The target was a TnsA endonuclease N-terminal domain-containing protein from Streptomyces.

Target sequence: MPTDVDAGRFGLDLGDGWTRRWTVSWRAGGDDASCSVHDLVQEPVLTSDPMRHFTWRRDQRHRPGLQFLTSTGRHHGAESLEESRVLLALDFAGDVVDVVSQPLKISFATCGKRRSHTPDYLVVTRGGVWLIDVRPEPLIKESDRESFAAAAEVAVACGWRYAVAARWREHAFAGLDAMASRRRLRSDPLGLRPVLLAEVGGGRRFGELAAATGCEPVARAQLLHLLWSRQLGVDLAGPLGDRSLVMPAGEAGR

Starting minibinder sequence: MSRRERRYRRLLRRARKAFKEGNYGLAIYYYSRFLNSDSDDSDERNEAFEGLLLLFYFGYIRSR

Modelled complex:
């Protein structure tokens, strides 16, 4: 189930002219910058190439962790284990062009007072831009729901999409993590990838595929890489293991 | 429509069917397969990227 993002909308001051009353601030080229939401959406460069205008700066009181993304070839900041895990999931998608940690601060009006919120990530994909917050579901308070609703309104105004990563589906992270262990596997010196792709047929158990090559430990590593690179697929709703049904590419399954 | 485009649309149809049936693992598979393509249709790529977010339970809002 999605988090209750829209429930927090009730307290927001979204009356006429709200885009002139809400502001966004960020760092650009070493300087602090800010503008109204109204002016932000009038900036075509920000909506078409947002990475040129948002840079992450190390101005926090303690150093965040770093997570490498194969999609960008760079390390990106993570303030928590859960943020690091979300970055890994984004890297699995493979459509990520760039990620900016803590890209901007939103100052927004509510019925009673002015509040601020800094979303965790701005993510540029080949299909568009996402603003993402990471907050474990048990830690979400009513004030967080209000902040998420505000971030969602700013994202919509900018032509972006918004998401809150609140909870993993059962087994999903364990499966993702296993595939990620081989995400940088560059070589196939035994030529097992073509064999595994042929042996999968219309679908086959992971353990049976590994055994079919006669070189099981190497085949297992290659299978995890093929799953990570989405050349093969697996249902992540259950545990990833020897009984997992490995599926071919859609065209090959004819 | 080109042969490549027909192939990409087939992947999305299968992903949508799997999603409608509650087979989220298969939905993730077909959506990720689409993302490996060279399609430049931003709406479809956003749909497929959103489909991979099925790894999580999310709240989200679509853009205009």

Nothing was measured in a laboratory; all structures and outcomes are computed predictions.

## Candidate 1: Asn46→Phe

In the Asn46→Phe variant, the predicted interaction with the target was preserved. Asn46, in the binder's third helix, had hydrogen-bonded to the backbone of target Gly127. Phenylalanine gave up that bond but extended its packing to target Gly128 and Trp130, plausibly an even trade. The starting design remained the baseline.

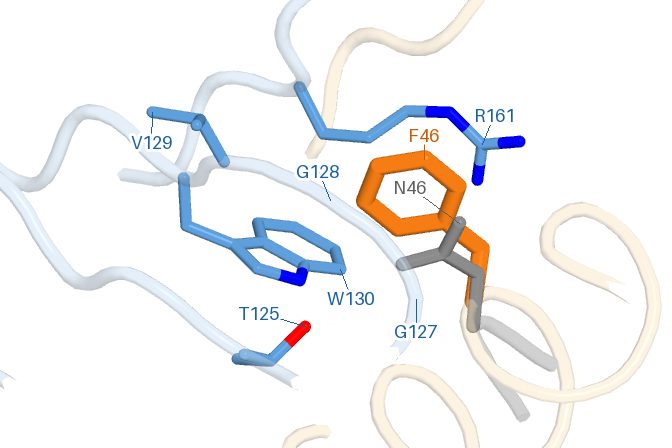
Asn46→Phe near target Gly127, Trp130 and Arg161, with the old side chain gray, the new one orange and target residues blue. These views use one predicted model apiece and draw its polar contacts as dashes; the text follows the consensus of the predictions, so the two can differ.

## Candidate 2: Arg7→Met

Following Arg7→Met, the binder was predicted to bind about as strongly as before. At this position in its first helix, neither side chain made lasting contact with the target, which probably explains the tolerance. The mutation was not kept.

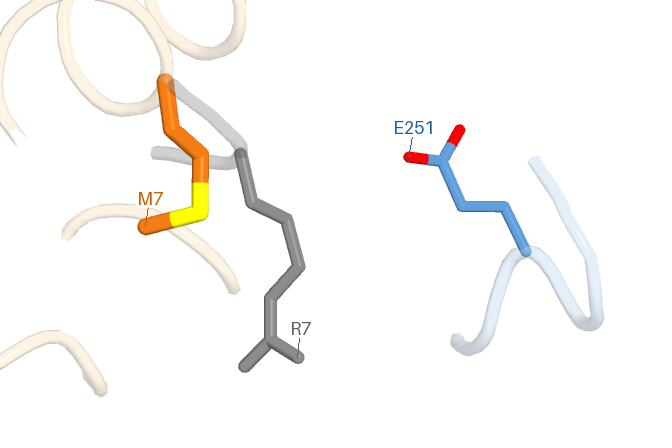
Arg7→Met, shown with target Glu251.

## Candidate 3: Phe49→Gln + Tyr57→Phe

For Phe49→Gln + Tyr57→Phe, the predicted affinity held steady. Phe49, in the binder's third helix, had covered target Leu90, Ala93, Val96, Thr125 and Trp130; polar glutamine retained only Thr125. In the binder's strand, Phe57 lost tyrosine's backbone pairing with target Arg167 and lay against Val86, Ala165 and Trp168. Binder Leu53 also reached target Leu90, so new packing may have offset the losses. The baseline stood.

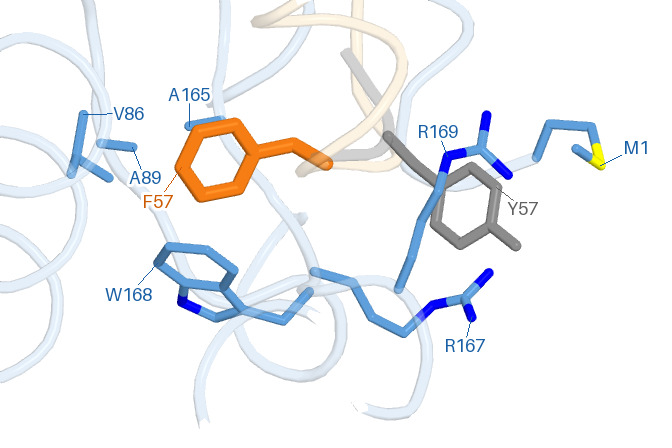
Tyr57→Phe among target Val86, Ala165, Arg167 and Trp168.

## Candidate 4: Asn46→Tyr + Phe58→Tyr

Under Asn46→Tyr + Phe58→Tyr, interaction with the target was predicted to be favoured. Binder Tyr46 packed on target Gly127, Gly128, Trp130 and Arg161, as phenylalanine had, but also hydrogen-bonded to the backbone of Val129. A ring with a polar tip may suit this mixture of exposed backbone and large side chains. In the binder's strand, position 58 shifted from target Val164 and Ala165 to Pro2 and Arg167. Neither mutation could be credited alone, and both entered the baseline.

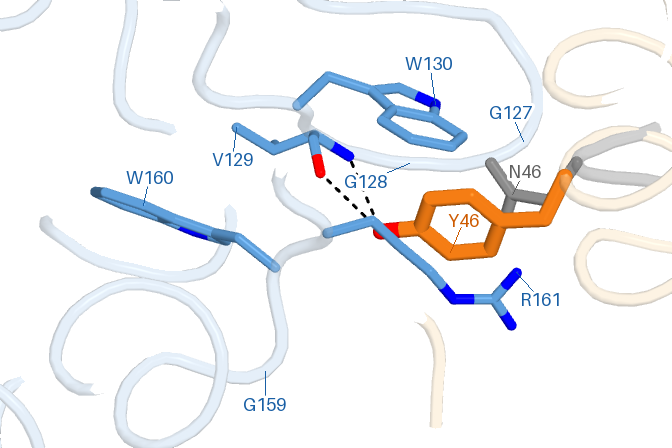
Asn46→Tyr beside target Gly127, Val129, Trp130 and Arg161.

## Candidate 5: Arg62→Glu + Arg64→Thr

With Arg62→Glu + Arg64→Thr, predicted recognition of the target deteriorated. Arg62, in the binder's strand, had formed a salt bridge with target Glu153, packed on Ala152 and Val156, and paired with the backbone of Tyr162. Glutamate held none of these, possibly because Glu153 repelled it. The binder's terminal Arg64 had only grazed the target, making position 62 the likelier cause. Both mutations were discarded.

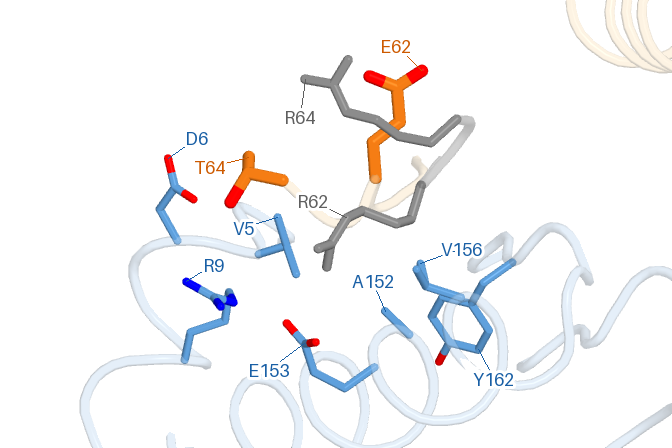
Arg62→Glu + Arg64→Thr, shown with target Arg9, Glu153, Val156 and Tyr162.

## Candidate 6: Tyr24→Leu + Ser42→Thr

Applied to the baseline, Tyr24→Leu + Ser42→Thr disfavoured binding in the prediction. Position 24, in the binder's second helix, still touched target Arg169, and position 42, in its third, still touched target Gly127. These unchanged contacts did not explain the decline, and the pair was dropped.

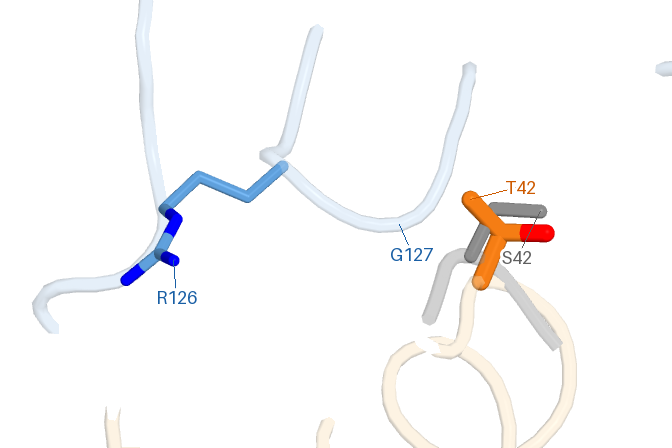
Ser42→Thr next to target Arg126 and Gly127.

## Candidate 7: Leu54→Tyr + Leu55→Val

In the Leu54→Tyr + Leu55→Val variant, the modelled interaction was weakened. Both positions, at the end of the binder's third helix, still hydrogen-bonded to target Arg169 through their backbones. Val55, however, lost leucine's packing on target Trp168 and its pairing with the Arg169 backbone. Valine is shorter and less suited to helices, which may have contributed. Neither mutation was retained.

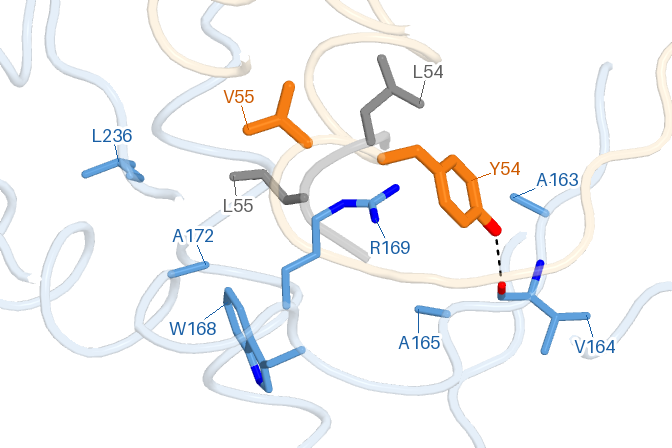
Leu54→Tyr + Leu55→Val near target Trp168 and Arg169.

## Candidate 8: Arg10→Tyr + Leu53→Glu

Following Arg10→Tyr + Leu53→Glu, the binder was predicted to bind far more weakly, and it could not be placed reliably on the target. Arg10, in its first helix, had been peripheral, whereas Leu53, in its third, had rested on target Trp130. Forcing a charge against that hydrophobic surface was the more plausible cause, although it was not tested alone. The baseline was unchanged.

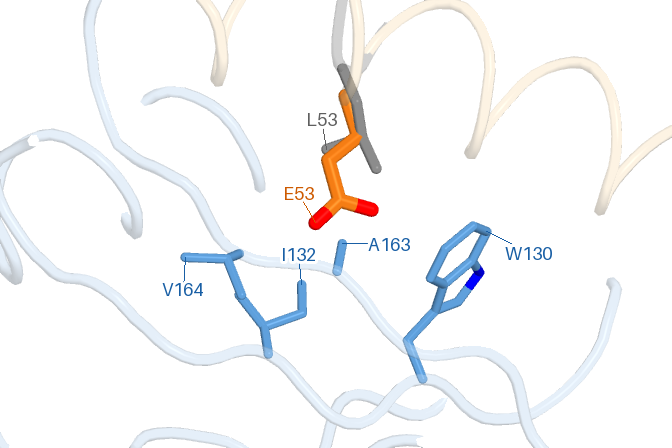
Leu53→Glu laid onto the earlier design's pose, near target Trp130, Ile132 and Ala163.

## Candidate 9: Arg45→Gln + Tyr58→His

For Arg45→Gln + Tyr58→His, the computed affinity declined. Arg45, in the binder's third helix, had formed a salt bridge with target Asp95. Neutral glutamine lost it and hydrogen-bonded to the backbone of target Gly127 instead. Binder His58 left target Pro2 but paired with the backbone of Ala166 and Arg167. The new bonds may not have repaid the lost charge pair, and the candidate was set aside.

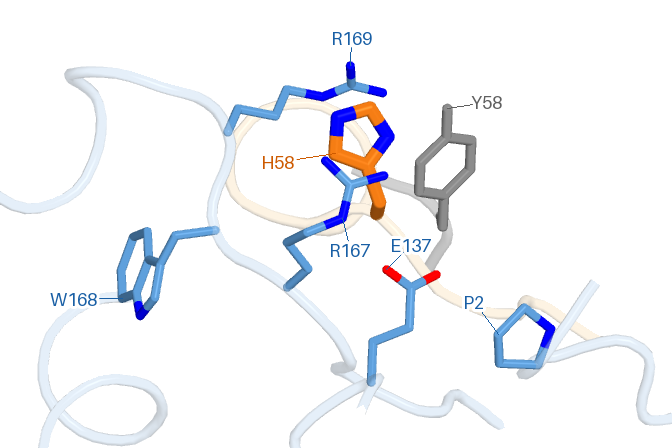
Tyr58→His with target Pro2, Arg167 and Arg169.

## Candidate 10: Leu35→Phe + Glu50→Pro

Under Leu35→Phe + Glu50→Pro, the predicted interaction was strongly disfavoured, and no dependable bound arrangement emerged. Leu35, in the binder's second helix, had packed on target Asp95, while binder Glu50 had touched target Trp130 and formed a salt bridge with Arg161. Proline lacks a backbone amide hydrogen and probably disrupted the third helix, though the bulkier Phe35 may also have crowded the interface. Neither was kept.

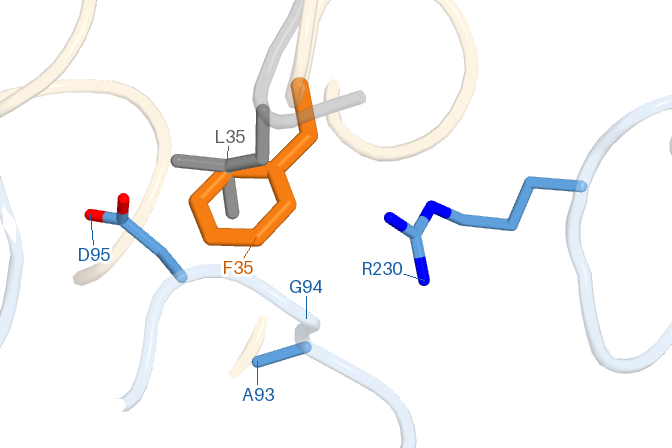
Leu35→Phe near target Ala93, Asp95 and Arg230.

## Candidate 11: Ser37→Gly + Tyr60→Met

With Ser37→Gly + Tyr60→Met, modelled recognition deteriorated. Position 37, in a binder loop, only brushed target Arg126 before and after. In the binder's strand, Met60 kept tyrosine's packing and backbone pairing with target Val164 but lost Val5. The missing ring, or a looser loop from glycine, could have been responsible. The baseline stood.

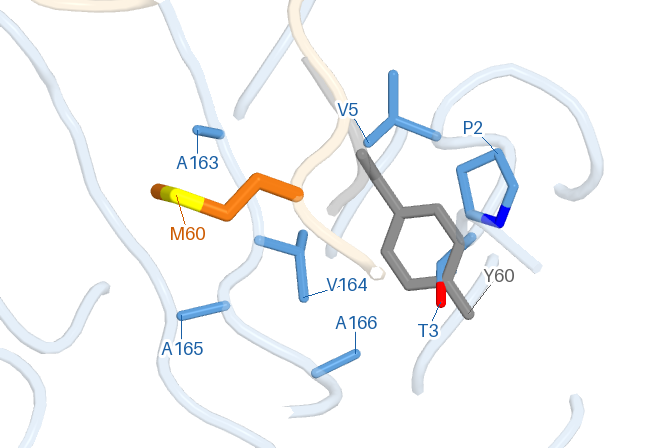
Tyr60→Met beside target Val5 and Val164.

## Candidate 12: Asn36→Arg + Leu54→Arg

Applied to the baseline, Asn36→Arg + Leu54→Arg favoured predicted binding. In the binder's second helix, Arg36 exchanged asparagine's hydrogen bond with target Arg230 for one to the backbone of Ser229, despite lying near Arg230's like charge. Binder Arg54 kept its backbone bond to target Arg169. Meanwhile, binder Ile28 gained packing on target Phe92 and Leu236, and binder Tyr24 moved from target Arg169 to Ala237. The second helix may have settled better, but similar Ile28 contacts had appeared in the weaker candidate 11, so the cause was uncertain. Both mutations were carried forward.

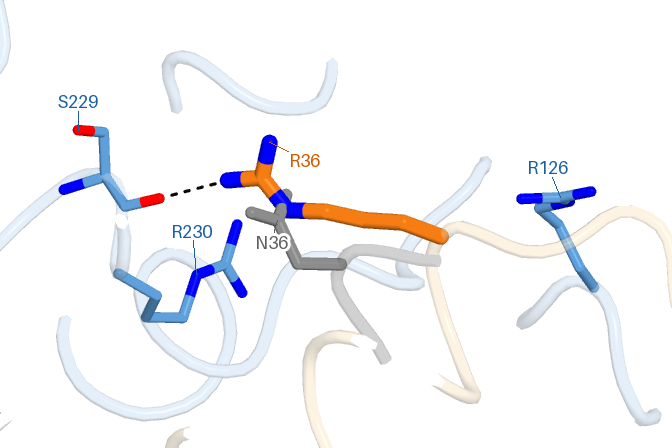
Asn36→Arg near target Ser229 and Arg230.

## Candidate 13: Tyr58→Glu + Arg64→Ser

In the Tyr58→Glu + Arg64→Ser variant, the predicted interaction was preserved. Binder Tyr58 had by now come to lie against target Arg167 and Arg169, hydrogen-bonding to the latter. Glutamate formed salt bridges with both, so complementary charge may have substituted for the ring. Binder Ser64 made only glancing contact. The baseline was retained.

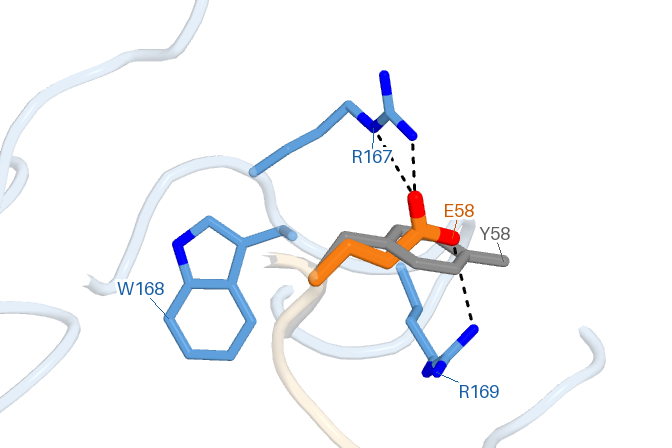
Tyr58→Glu beside target Arg167 and Arg169.

## Candidate 14: Glu50→Gln

Following Glu50→Gln, the binder was expected to bind more weakly. Both side chains packed on target Trp130, so direct contacts did not account for the result. The mutation chiefly removed a negative charge, which may have mattered near target Arg161, although the earlier salt bridge was not evident in this baseline. Binder Glu50 stayed.

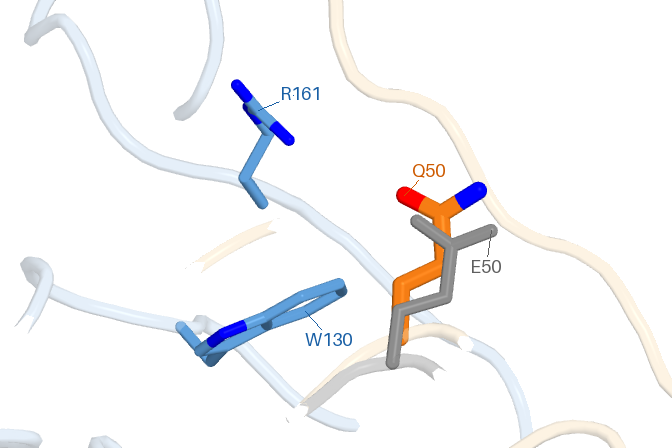
Glu50→Gln with target Trp130 and Arg161.

## Candidate 15: Tyr57→Phe + Tyr60→Phe

For Tyr57→Phe + Tyr60→Phe, the modelled affinity held steady. Both strand residues lost their hydroxyl groups. Binder Phe57 gave up a hydrogen bond to the backbone of target Val86 but still packed on Val86, Ala165 and Trp168. Binder Phe60 lost its bonds to target Asp6 and Val164 and moved to Trp130 and Ala163. Hydrophobic packing apparently compensated, and the baseline did not change.

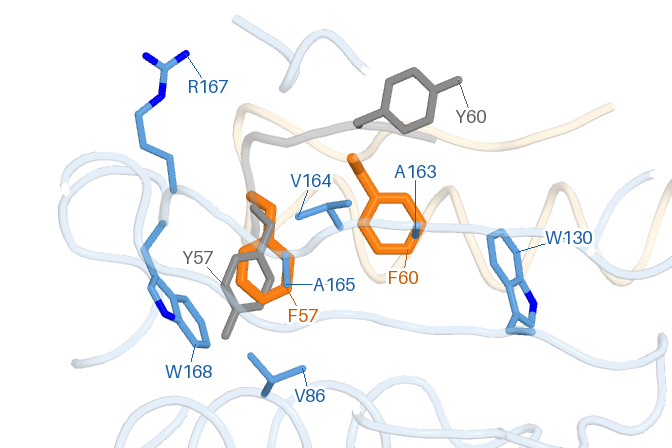
Tyr57→Phe + Tyr60→Phe among target Val86, Trp130, Ala163 and Trp168.

## Candidate 16: Arg64→Pro

Under Arg64→Pro, the predicted interaction was essentially unaffected. The binder's last residue had lacked a stable contact, whereas proline rested on target Gly159, Trp160 and Arg161. Binder Leu35 and Ser37, however, lost backbone hydrogen bonds to target Arg126. The added contact brought no net benefit, and the mutation was not adopted.

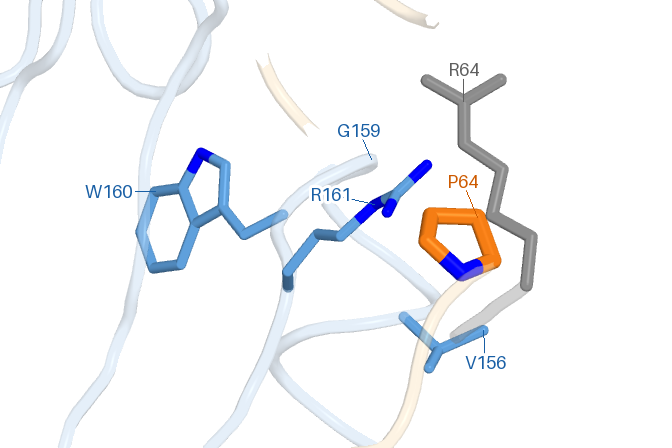
Arg64→Pro beside target Gly159, Trp160 and Arg161.

## Candidate 17: Gly25→His

With Gly25→His, predicted recognition improved. Gly25, in the binder's second helix, had scarcely reached target Val234 and Asp235. Histidine supplied a ring that packed on target Gly233, Val234 and Met247, and neighbouring binder Leu26 gained contact with target Gly250 and Glu251. The side chain probably filled vacant space, and replacing glycine may also have steadied the helix. This mutation joined the baseline.

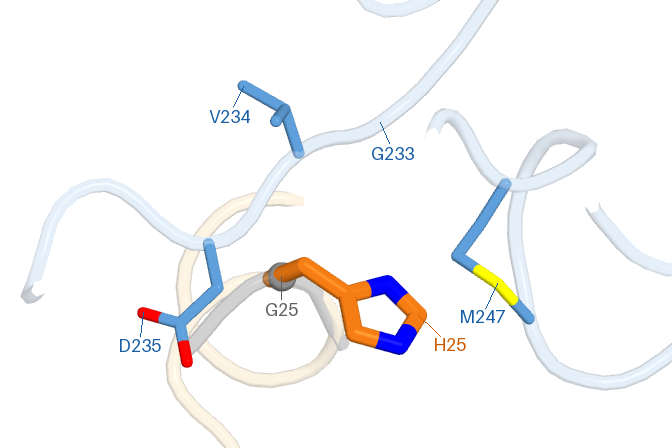
Gly25→His against target Gly233, Val234 and Met247.

## Candidate 18: Ile28→Gln + Phe49→Tyr

Applied to the baseline, Ile28→Gln + Phe49→Tyr strongly disfavoured predicted binding. Binder Ile28 had packed on target Phe92, Arg230 and Leu236; glutamine kept only Phe92, and binder His25 lost target Val234. Binder Tyr49 retained phenylalanine's contacts but brought a hydroxyl into a largely nonpolar site. Since Gln49 had been tolerated in candidate 3, lost packing at position 28 was a reasonable suspect, though the two mutations were not separated. Both were rejected.

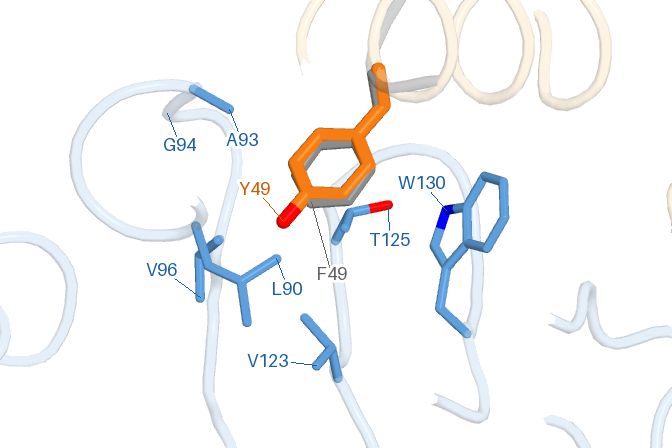
Phe49→Tyr among target Leu90, Ala93, Val96 and Trp130.

## The final design

Candidate 17 was the best overall and was predicted to bind far better than the starting design. It carried Gly25→His + Asn36→Arg + Asn46→Tyr + Leu54→Arg + Phe58→Tyr.

Final sequence: MSRRERRYRRLLRRARKAFKEGNYHLAIYYYSRFLRSDSDDSDERYEAFEGLLRLFYYGYIRSR

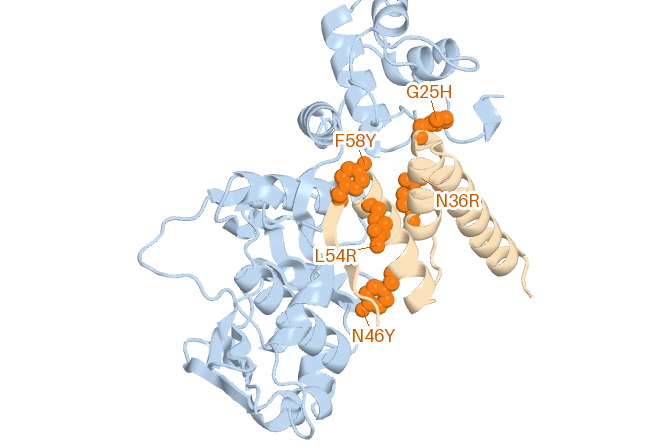
The final complex, with the target pale blue, the binder pale orange and side chains that differ from the start as orange spheres.

## What the predictions favoured

The modelled interface rested on the binder's second and third helices and its strand. In the second helix, the predictions favoured histidine over glycine at 25, against target Val234 and Met247, and hydrophobic Ile28 against target Phe92 and Leu236. In the third, they favoured Tyr46 beside the target's Gly127 to Trp130 segment, with nonpolar Phe49, Leu53 and Phe56 covering the surface around target Ala89, Leu90 and Trp168.

The strand paired with the target's backbone at Tyr162, Val164, Ala166 and Arg167. Either tyrosine or phenylalanine served at binder positions 57 and 60, and either tyrosine or glutamate at 58, facing target Arg167 and Arg169. The preferred designs kept binder Arg45 opposite target Asp95, binder Arg62 opposite target Glu153, and glutamate at binder position 50. Binder positions 7 and 64 tolerated change without gain.

The predictions argued against neutralising Glu50. With less certainty, because these mutations came in pairs, they also argued against removing the salt bridges at 45 and 62, placing polar or charged side chains at 28 or 53, shortening Leu55, and putting proline within the third helix.